Designing a minibinder against the toxin RelE

The target is RelE from Gammaproteobacteria, the toxin of a toxin-antitoxin addiction module.

Target sequence: MTTRLVIRKAAKQDLQQAFDYYQLCLPNLGHEFLLSVDAQMHAIQRMPKRYRQVYGVIRRAVVQRFPYYIYFIETEQLISVLAVLHARRAPASWQSR

Starting binder, 70 residues: GNGTLTGDELIEFVDRFKEENRGKSAAEIEAAAERALDALIERRELDPDSTGVLMVLILLKAIVAAARNQ

Predicted structure:
Amino acid sequence: MTTRLVIRKAAKQDLQQAFDYYQLCLPNLGHEFLLSVDAQMHAIQRMPKRYRQVYGVIRRAVVQRFPYYIYFIETEQLISVLAVLHARRAPASWQSR
Amino acid sequence: GNGTLTGDELIEFVDRFKEENRGKSAAEIEAAAERALDALIERRELDPDSTGVLMVLILLKAIVAAARNQ
Repeated sequence: MTTRLVIRKAAKQDLQQAFDYYQLCLPNLGHEFLLSVDAQMHAIQRMPKRYRQVYGVIRRAVVQRFPYYIYFIETEQLISVLAVLHARRAPASWQSR
Repeated sequence: GNGTLTGDELIEFVDRFKEENRGKSAAEIEAAAERALDALIERRELDPDSTGVLMVLILLKAIVAAARNQ
């Protein structure tokens, strides 16, 4: 029994921007980034409560091998990914996500 | 059913798409990408909101963007 995970529009844009950045760095590095994100999304989906809350109810997970965090919330029926941001960035506002 | 793409399946799909559409215009590639994604979702019975579909979409958009910048 796996809670449904959805990626909000702003987080989809975060992923696109990060992918584009890594593809400019090295061939296929963006592919490696997306694979690491996908693996982490599945890990979140299996055990969302393993990731402690860092901003109110928002939880944070590390993307393996890349300096990025996945920010998400969990309700009883749904995990919502709000942002995928470089570790040195702070979200400007959670309200826009 | 099938509701999930593995990382290997995702990469293989995108690599095949690139080879099949080598040399086409950006507009032709964009149209082909839309058709290929729709066919993949239908054939594999994927959730259109799944992470796998999003990852394929990002990779296909990058191929279209590269063609436009040539």

The site is mostly helical. Target L15, F19, L34, L35, V37 and M41, with I7 from a strand, form a nonpolar surface accompanied by polar residues such as K12, Q16, H31 and D38. Every structure and outcome described here is computed, and none is measured.

The starting binder lays its third helix on this surface through T51, L54, M55, I58, L59 and A62. Its first helix adds I11, and its loop residues D47 and D49 form salt bridges with target R4. Each candidate is built from and compared with the template, meaning the best design so far. Substitutions are always in the binder.

1. L54K+I58V comes out far behind the starting design in the prediction. In the template, L54 rests on target I7 and K12, and I58 on target L15, Q16, F19 and L34. The candidate has no reliable placement. A positive charge beside target K12 and a shorter side chain at 58 could both contribute.

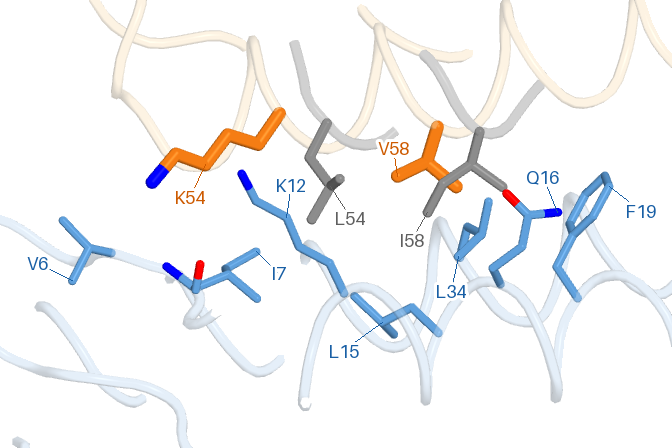
L54K+I58V, with old side chains in gray, new ones in orange, and target residues including I7, K12, L15 and F19 in blue. In every panel, a dashed line is a polar contact in that particular model; the text goes by what most predictions agree on, which may be fewer bonds.

2. L10I+I11R+T51M improves predicted binding and becomes the template. T51 touches target I7 and M41 and hydrogen-bonds to target D38. M51 gives up that bond but lies against the same residues and also reaches target L15 and V37, while binder M55 loses its contact with V37. Position 10 has no lasting contact before or after, and R11 only grazes target H31 and L35, where I11 was packed. Fuller nonpolar coverage by the flexible methionine is a plausible cause, though no candidate isolates it.

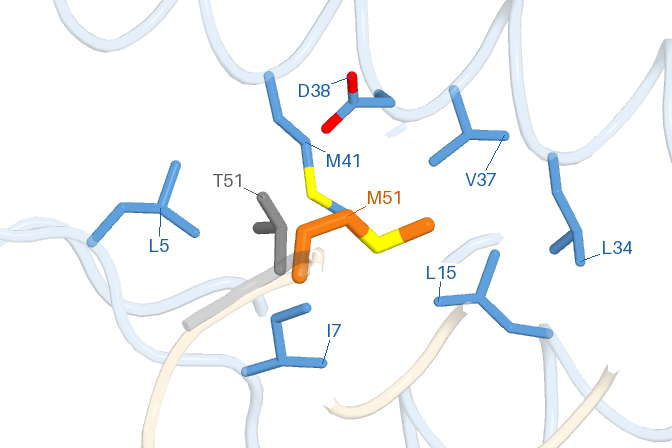
T51M among target I7, L15, V37, D38 and M41.

3. L54Y is predicted to destabilize the complex. The tyrosine meets target K12 and L15 and hydrogen-bonds to the K12 backbone, but lacks the leucine's contact with target I7. The new bond apparently does not make up for the leucine's fit, and L54 stays.

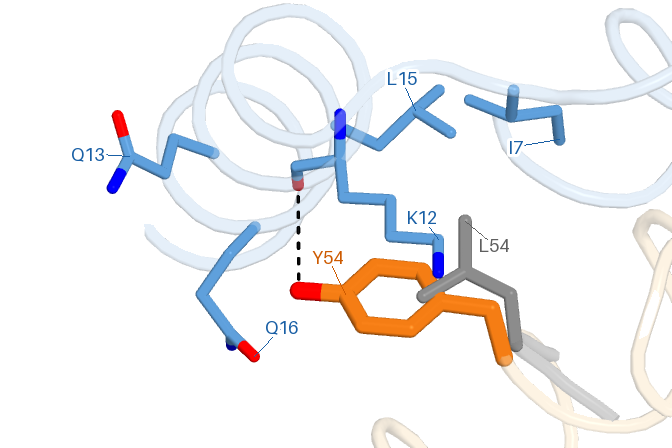
L54Y with target I7, K12 and L15.

4. With D49N+I58V+A62S, predicted binding is reduced. N49 trades the salt bridge to target R4 for a hydrogen bond to target K12. V58 no longer reaches target L15, and S62 keeps the alanine's contact with target F19 while bringing a hydroxyl near the ring. Poorer nonpolar packing may be responsible, but the effects cannot be separated.

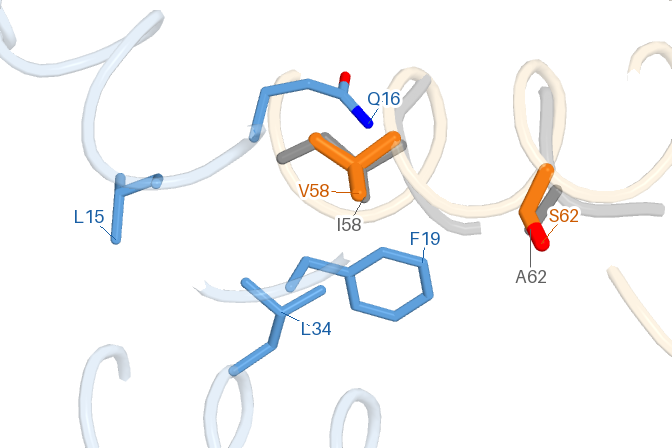
I58V+A62S with target L15, Q16, F19 and L34.

5. D49W falls far behind in the prediction. The aspartate pairs with target R4, whereas the tryptophan candidate cannot be placed with confidence. The lost charge need not be the cause, since a bulky aromatic ring may simply suit this loop poorly.

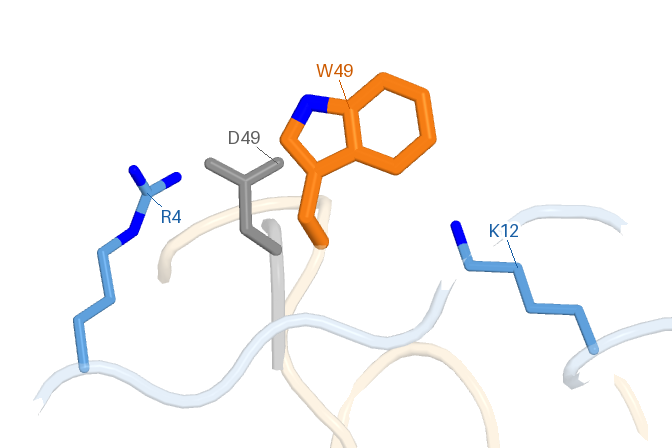
D49W with target R4 and K12.

6. L54Q sharply reduces predicted binding, and no dependable complex emerges. Glutamine puts a polar amide where leucine lies against target I7 and K12. Together with the tyrosine and lysine candidates, this suggests that position 54 needs an aliphatic side chain of about leucine's size.

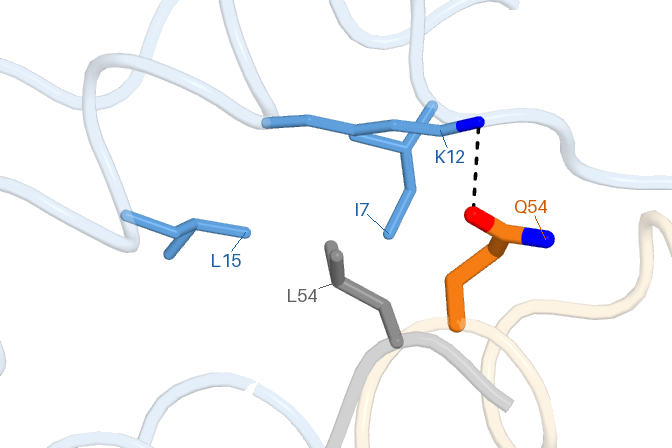
L54Q with target I7, K12 and L15.

7. R11E+M51K+M55V is predicted to destabilize the complex severely, leaving its geometry uncertain. The substitutions reverse a charge near target H31 and L35, put a charge where M51 covers target I7, L15 and M41, and shorten the side chain that meets target L34 and D38. Burying lysine could be costly, and valine favors helices less than methionine does, but neither can be singled out.

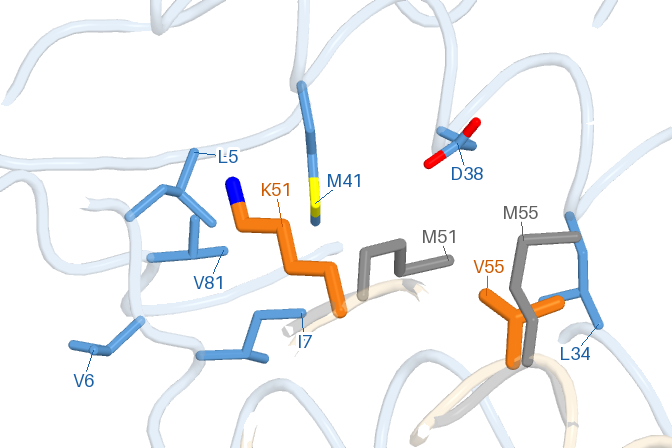
M51K+M55V laid onto the template's pose, with target I7, L34, D38 and M41.

8. For M51F+L54K, predicted binding is greatly reduced. M51 and L54 both contact target I7 in the template, and the candidate finds no convincing arrangement. The lysine fits the pattern of polar residues faring badly at 54, so this says little about phenylalanine at 51.

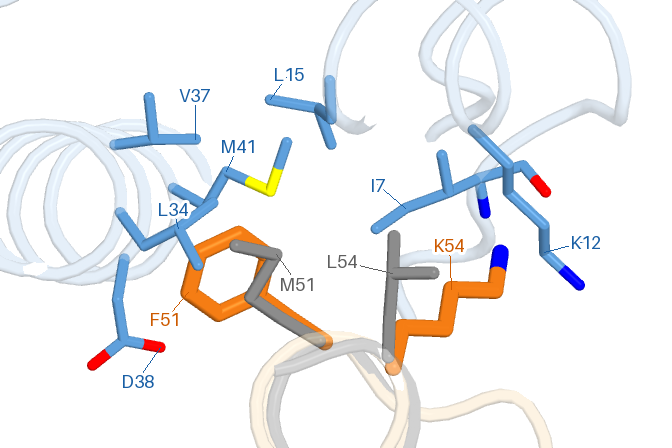
M51F+L54K laid onto the template's pose, with target I7, K12, L15 and M41.

9. I58L comes out behind in the prediction. Leucine keeps the contacts with target Q16, F19 and L34 but misses L15, as valine does, and binder L54 slips off target I7. Because leucine and isoleucine are the same size, the shape of the side chain seems to matter here.

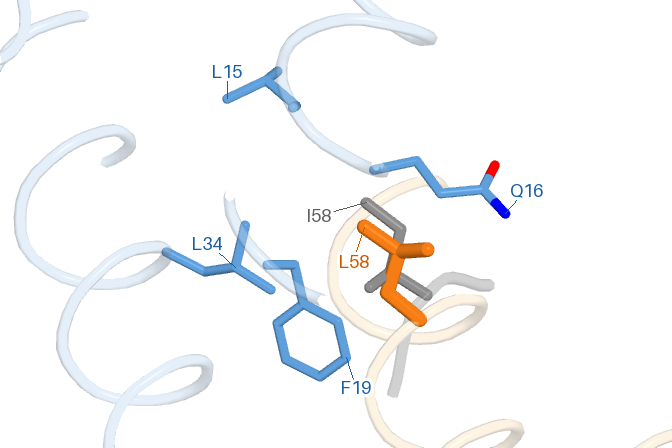
I58L with target L15, Q16, F19 and L34.

10. R11L+M51H+L59R lands far behind in the prediction, with no trustworthy placement. Leucine returns a nonpolar group to position 11, histidine brings a polar ring to M51's largely nonpolar surroundings, and arginine replaces a leucine lying on target F19, H31 and L34. The histidine is a reasonable suspect, although it is not tested alone.

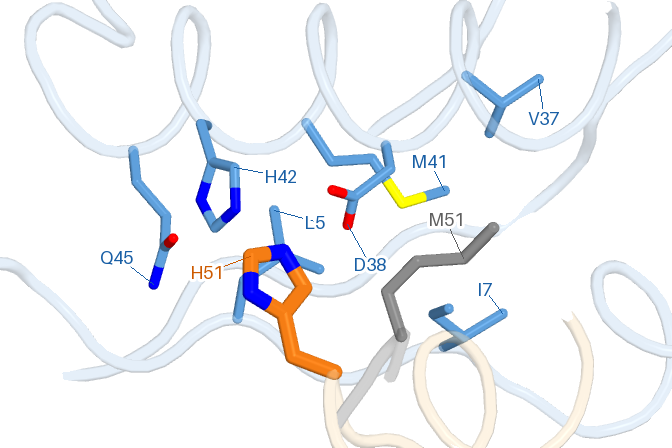
M51H with target I7, V37, D38 and M41.

11. R11H is predicted to destabilize the complex greatly. The arginine only brushes target H31 and L35, yet the histidine candidate has no reliable bound position. These light contacts do not explain so large a loss.

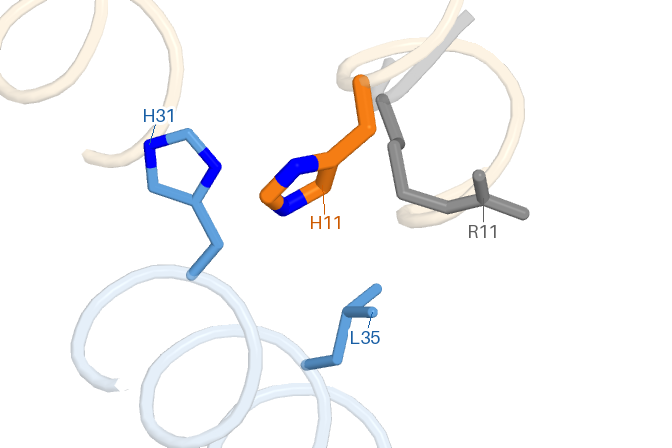
R11H with target H31 and L35.

12. G52Q comes out far ahead in the prediction and becomes the template. Glycine makes no sustained contact, while glutamine hydrogen-bonds to target D38 and H42. Binder K61 also gains a hydrogen bond to target Q16. The amide probably helps by pairing with polar groups beside the nonpolar surface, and replacing glycine may also steady the third helix.

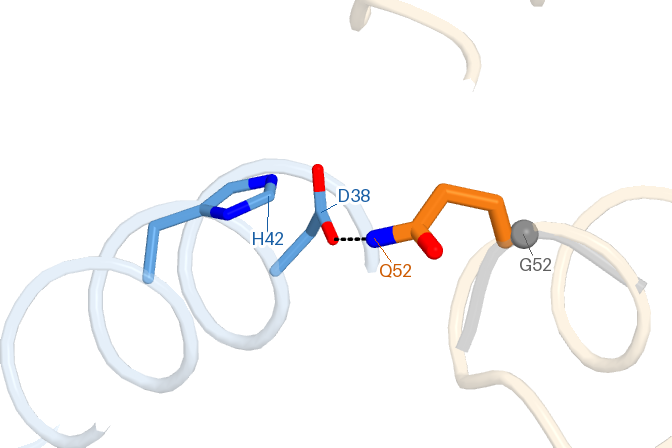
G52Q with target D38 and H42.

13. With D49N+Q52Y, predicted binding is strongly reduced, and the binder's position is uncertain. The pair removes both the charge that meets target R4 and the amide that bonds to target D38 and H42. Tyrosine may be too bulky and rigid to stand in for glutamine, though D49N could share the cost.

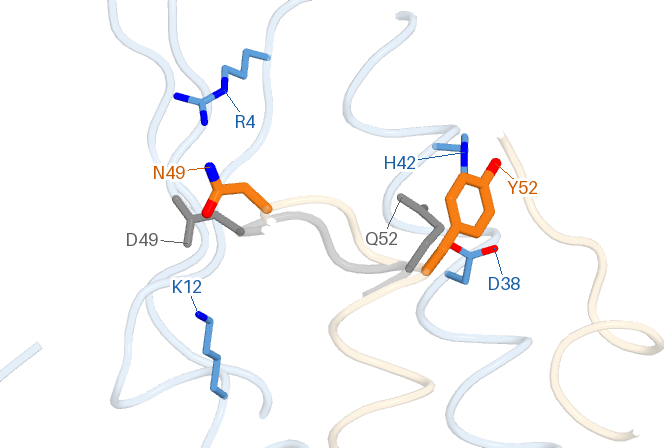
D49N+Q52Y with target R4, K12, D38 and H42.

14. D47S+D49T+L59R leaves predicted binding about unchanged, so the template stays. Both salt bridges to target R4 disappear, and M51 loses target I7, L15 and M41. R59 leaves target L34 but stays on F19 and H31, hydrogen-bonding to the latter. Binder G7 and I10 also engage target H31, and I58 gains a backbone hydrogen bond with target Q16. Gains and losses may cancel, and the salt bridges appear dispensable in this combination.

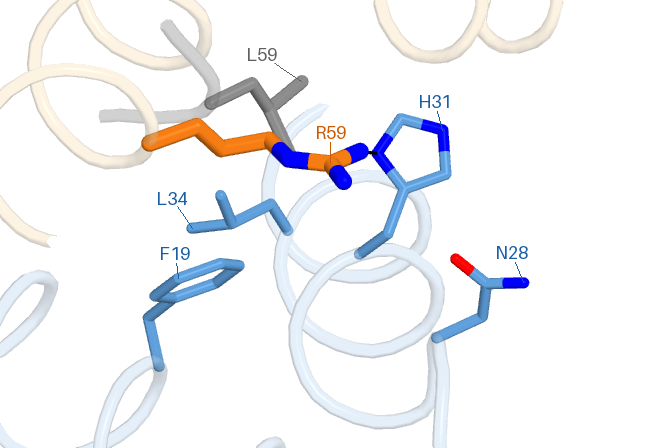
L59R with target F19, N28, H31 and L34.

15. L59M comes out roughly level in the prediction and is not kept. Methionine holds target F19 and H31 but not L34. At target Q16, a backbone hydrogen bond with binder I58 replaces the bond from binder K61. Position 59 seems more tolerant than 54 or 58.

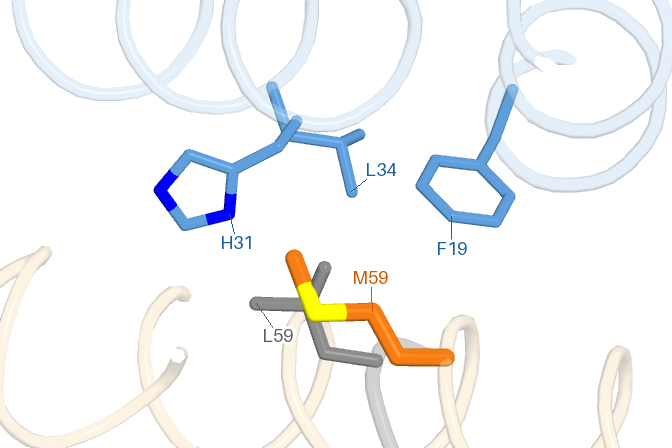
L59M with target F19, H31 and L34.

16. E42R+L59Q is predicted to stabilize the complex and becomes the template. Position 42, in the second helix, has no persistent target contact with either side chain. Q59 stays on target F19 and L34 but leaves H31, which binder I10 now meets. I58 gains the backbone hydrogen bond with target Q16, while the bonds from Q52 to target H42 and from K61 to target Q16 are lost. These mixed changes do not clearly explain the gain, and either substitution may contribute.

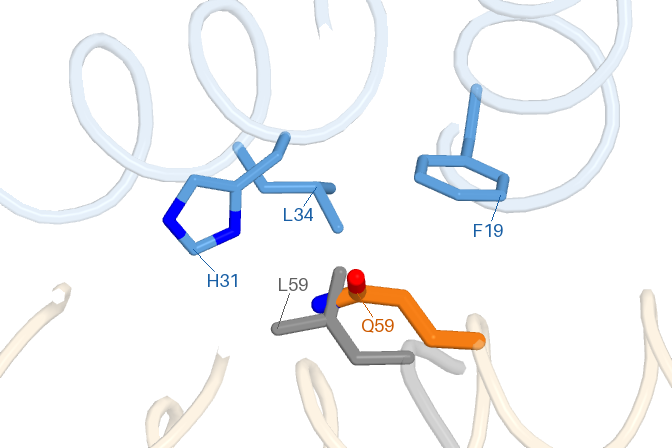
L59Q with target F19, H31 and L34.

The best design overall is candidate 16, which carries L10I+I11R+E42R+T51M+G52Q+L59Q. It comes out far ahead of the starting binder in the prediction, with a confidently modelled interface.

Final sequence: GNGTLTGDEIREFVDRFKEENRGKSAAEIEAAAERALDALIRRRELDPDSMQVLMVLIQLKAIVAAARNQ

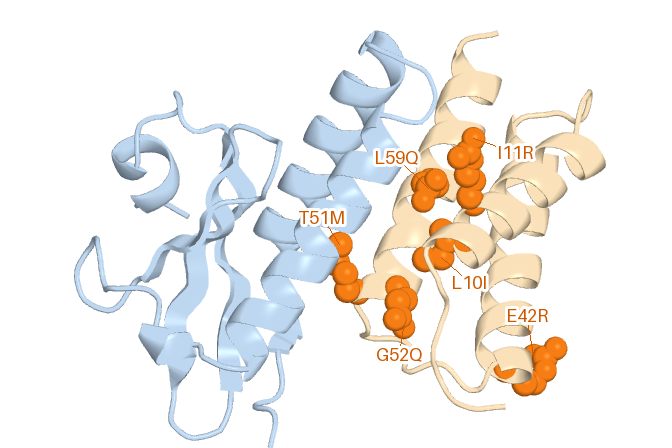
The final complex, with the target in pale blue, the binder in pale orange, and side chains that differ from the start as orange spheres.

The predictions favor a binder whose third helix covers the target's nonpolar surface with closely fitted side chains. That means methionine at 51 among target I7, L15, V37 and M41, leucine at 54 against target I7 and K12, and isoleucine at 58 reaching target L15 as well as F19 and L34. M55 and A62 complete this face, although neither they nor M51 are varied alone. Beside it, glutamine at 52, near target D38 and H42, gives the clearest predicted gain from a single substitution. Position 59 accepts leucine or methionine and, in combination with other substitutions, glutamine or arginine.

The predictions disfavor polar or aromatic residues at 54, leucine at 58, tryptophan at 49 and histidine at 11. Lysine, histidine or phenylalanine at 51, tyrosine at 52 and valine at 55 or 58 also call for caution, though the evidence against them comes only from combined substitutions.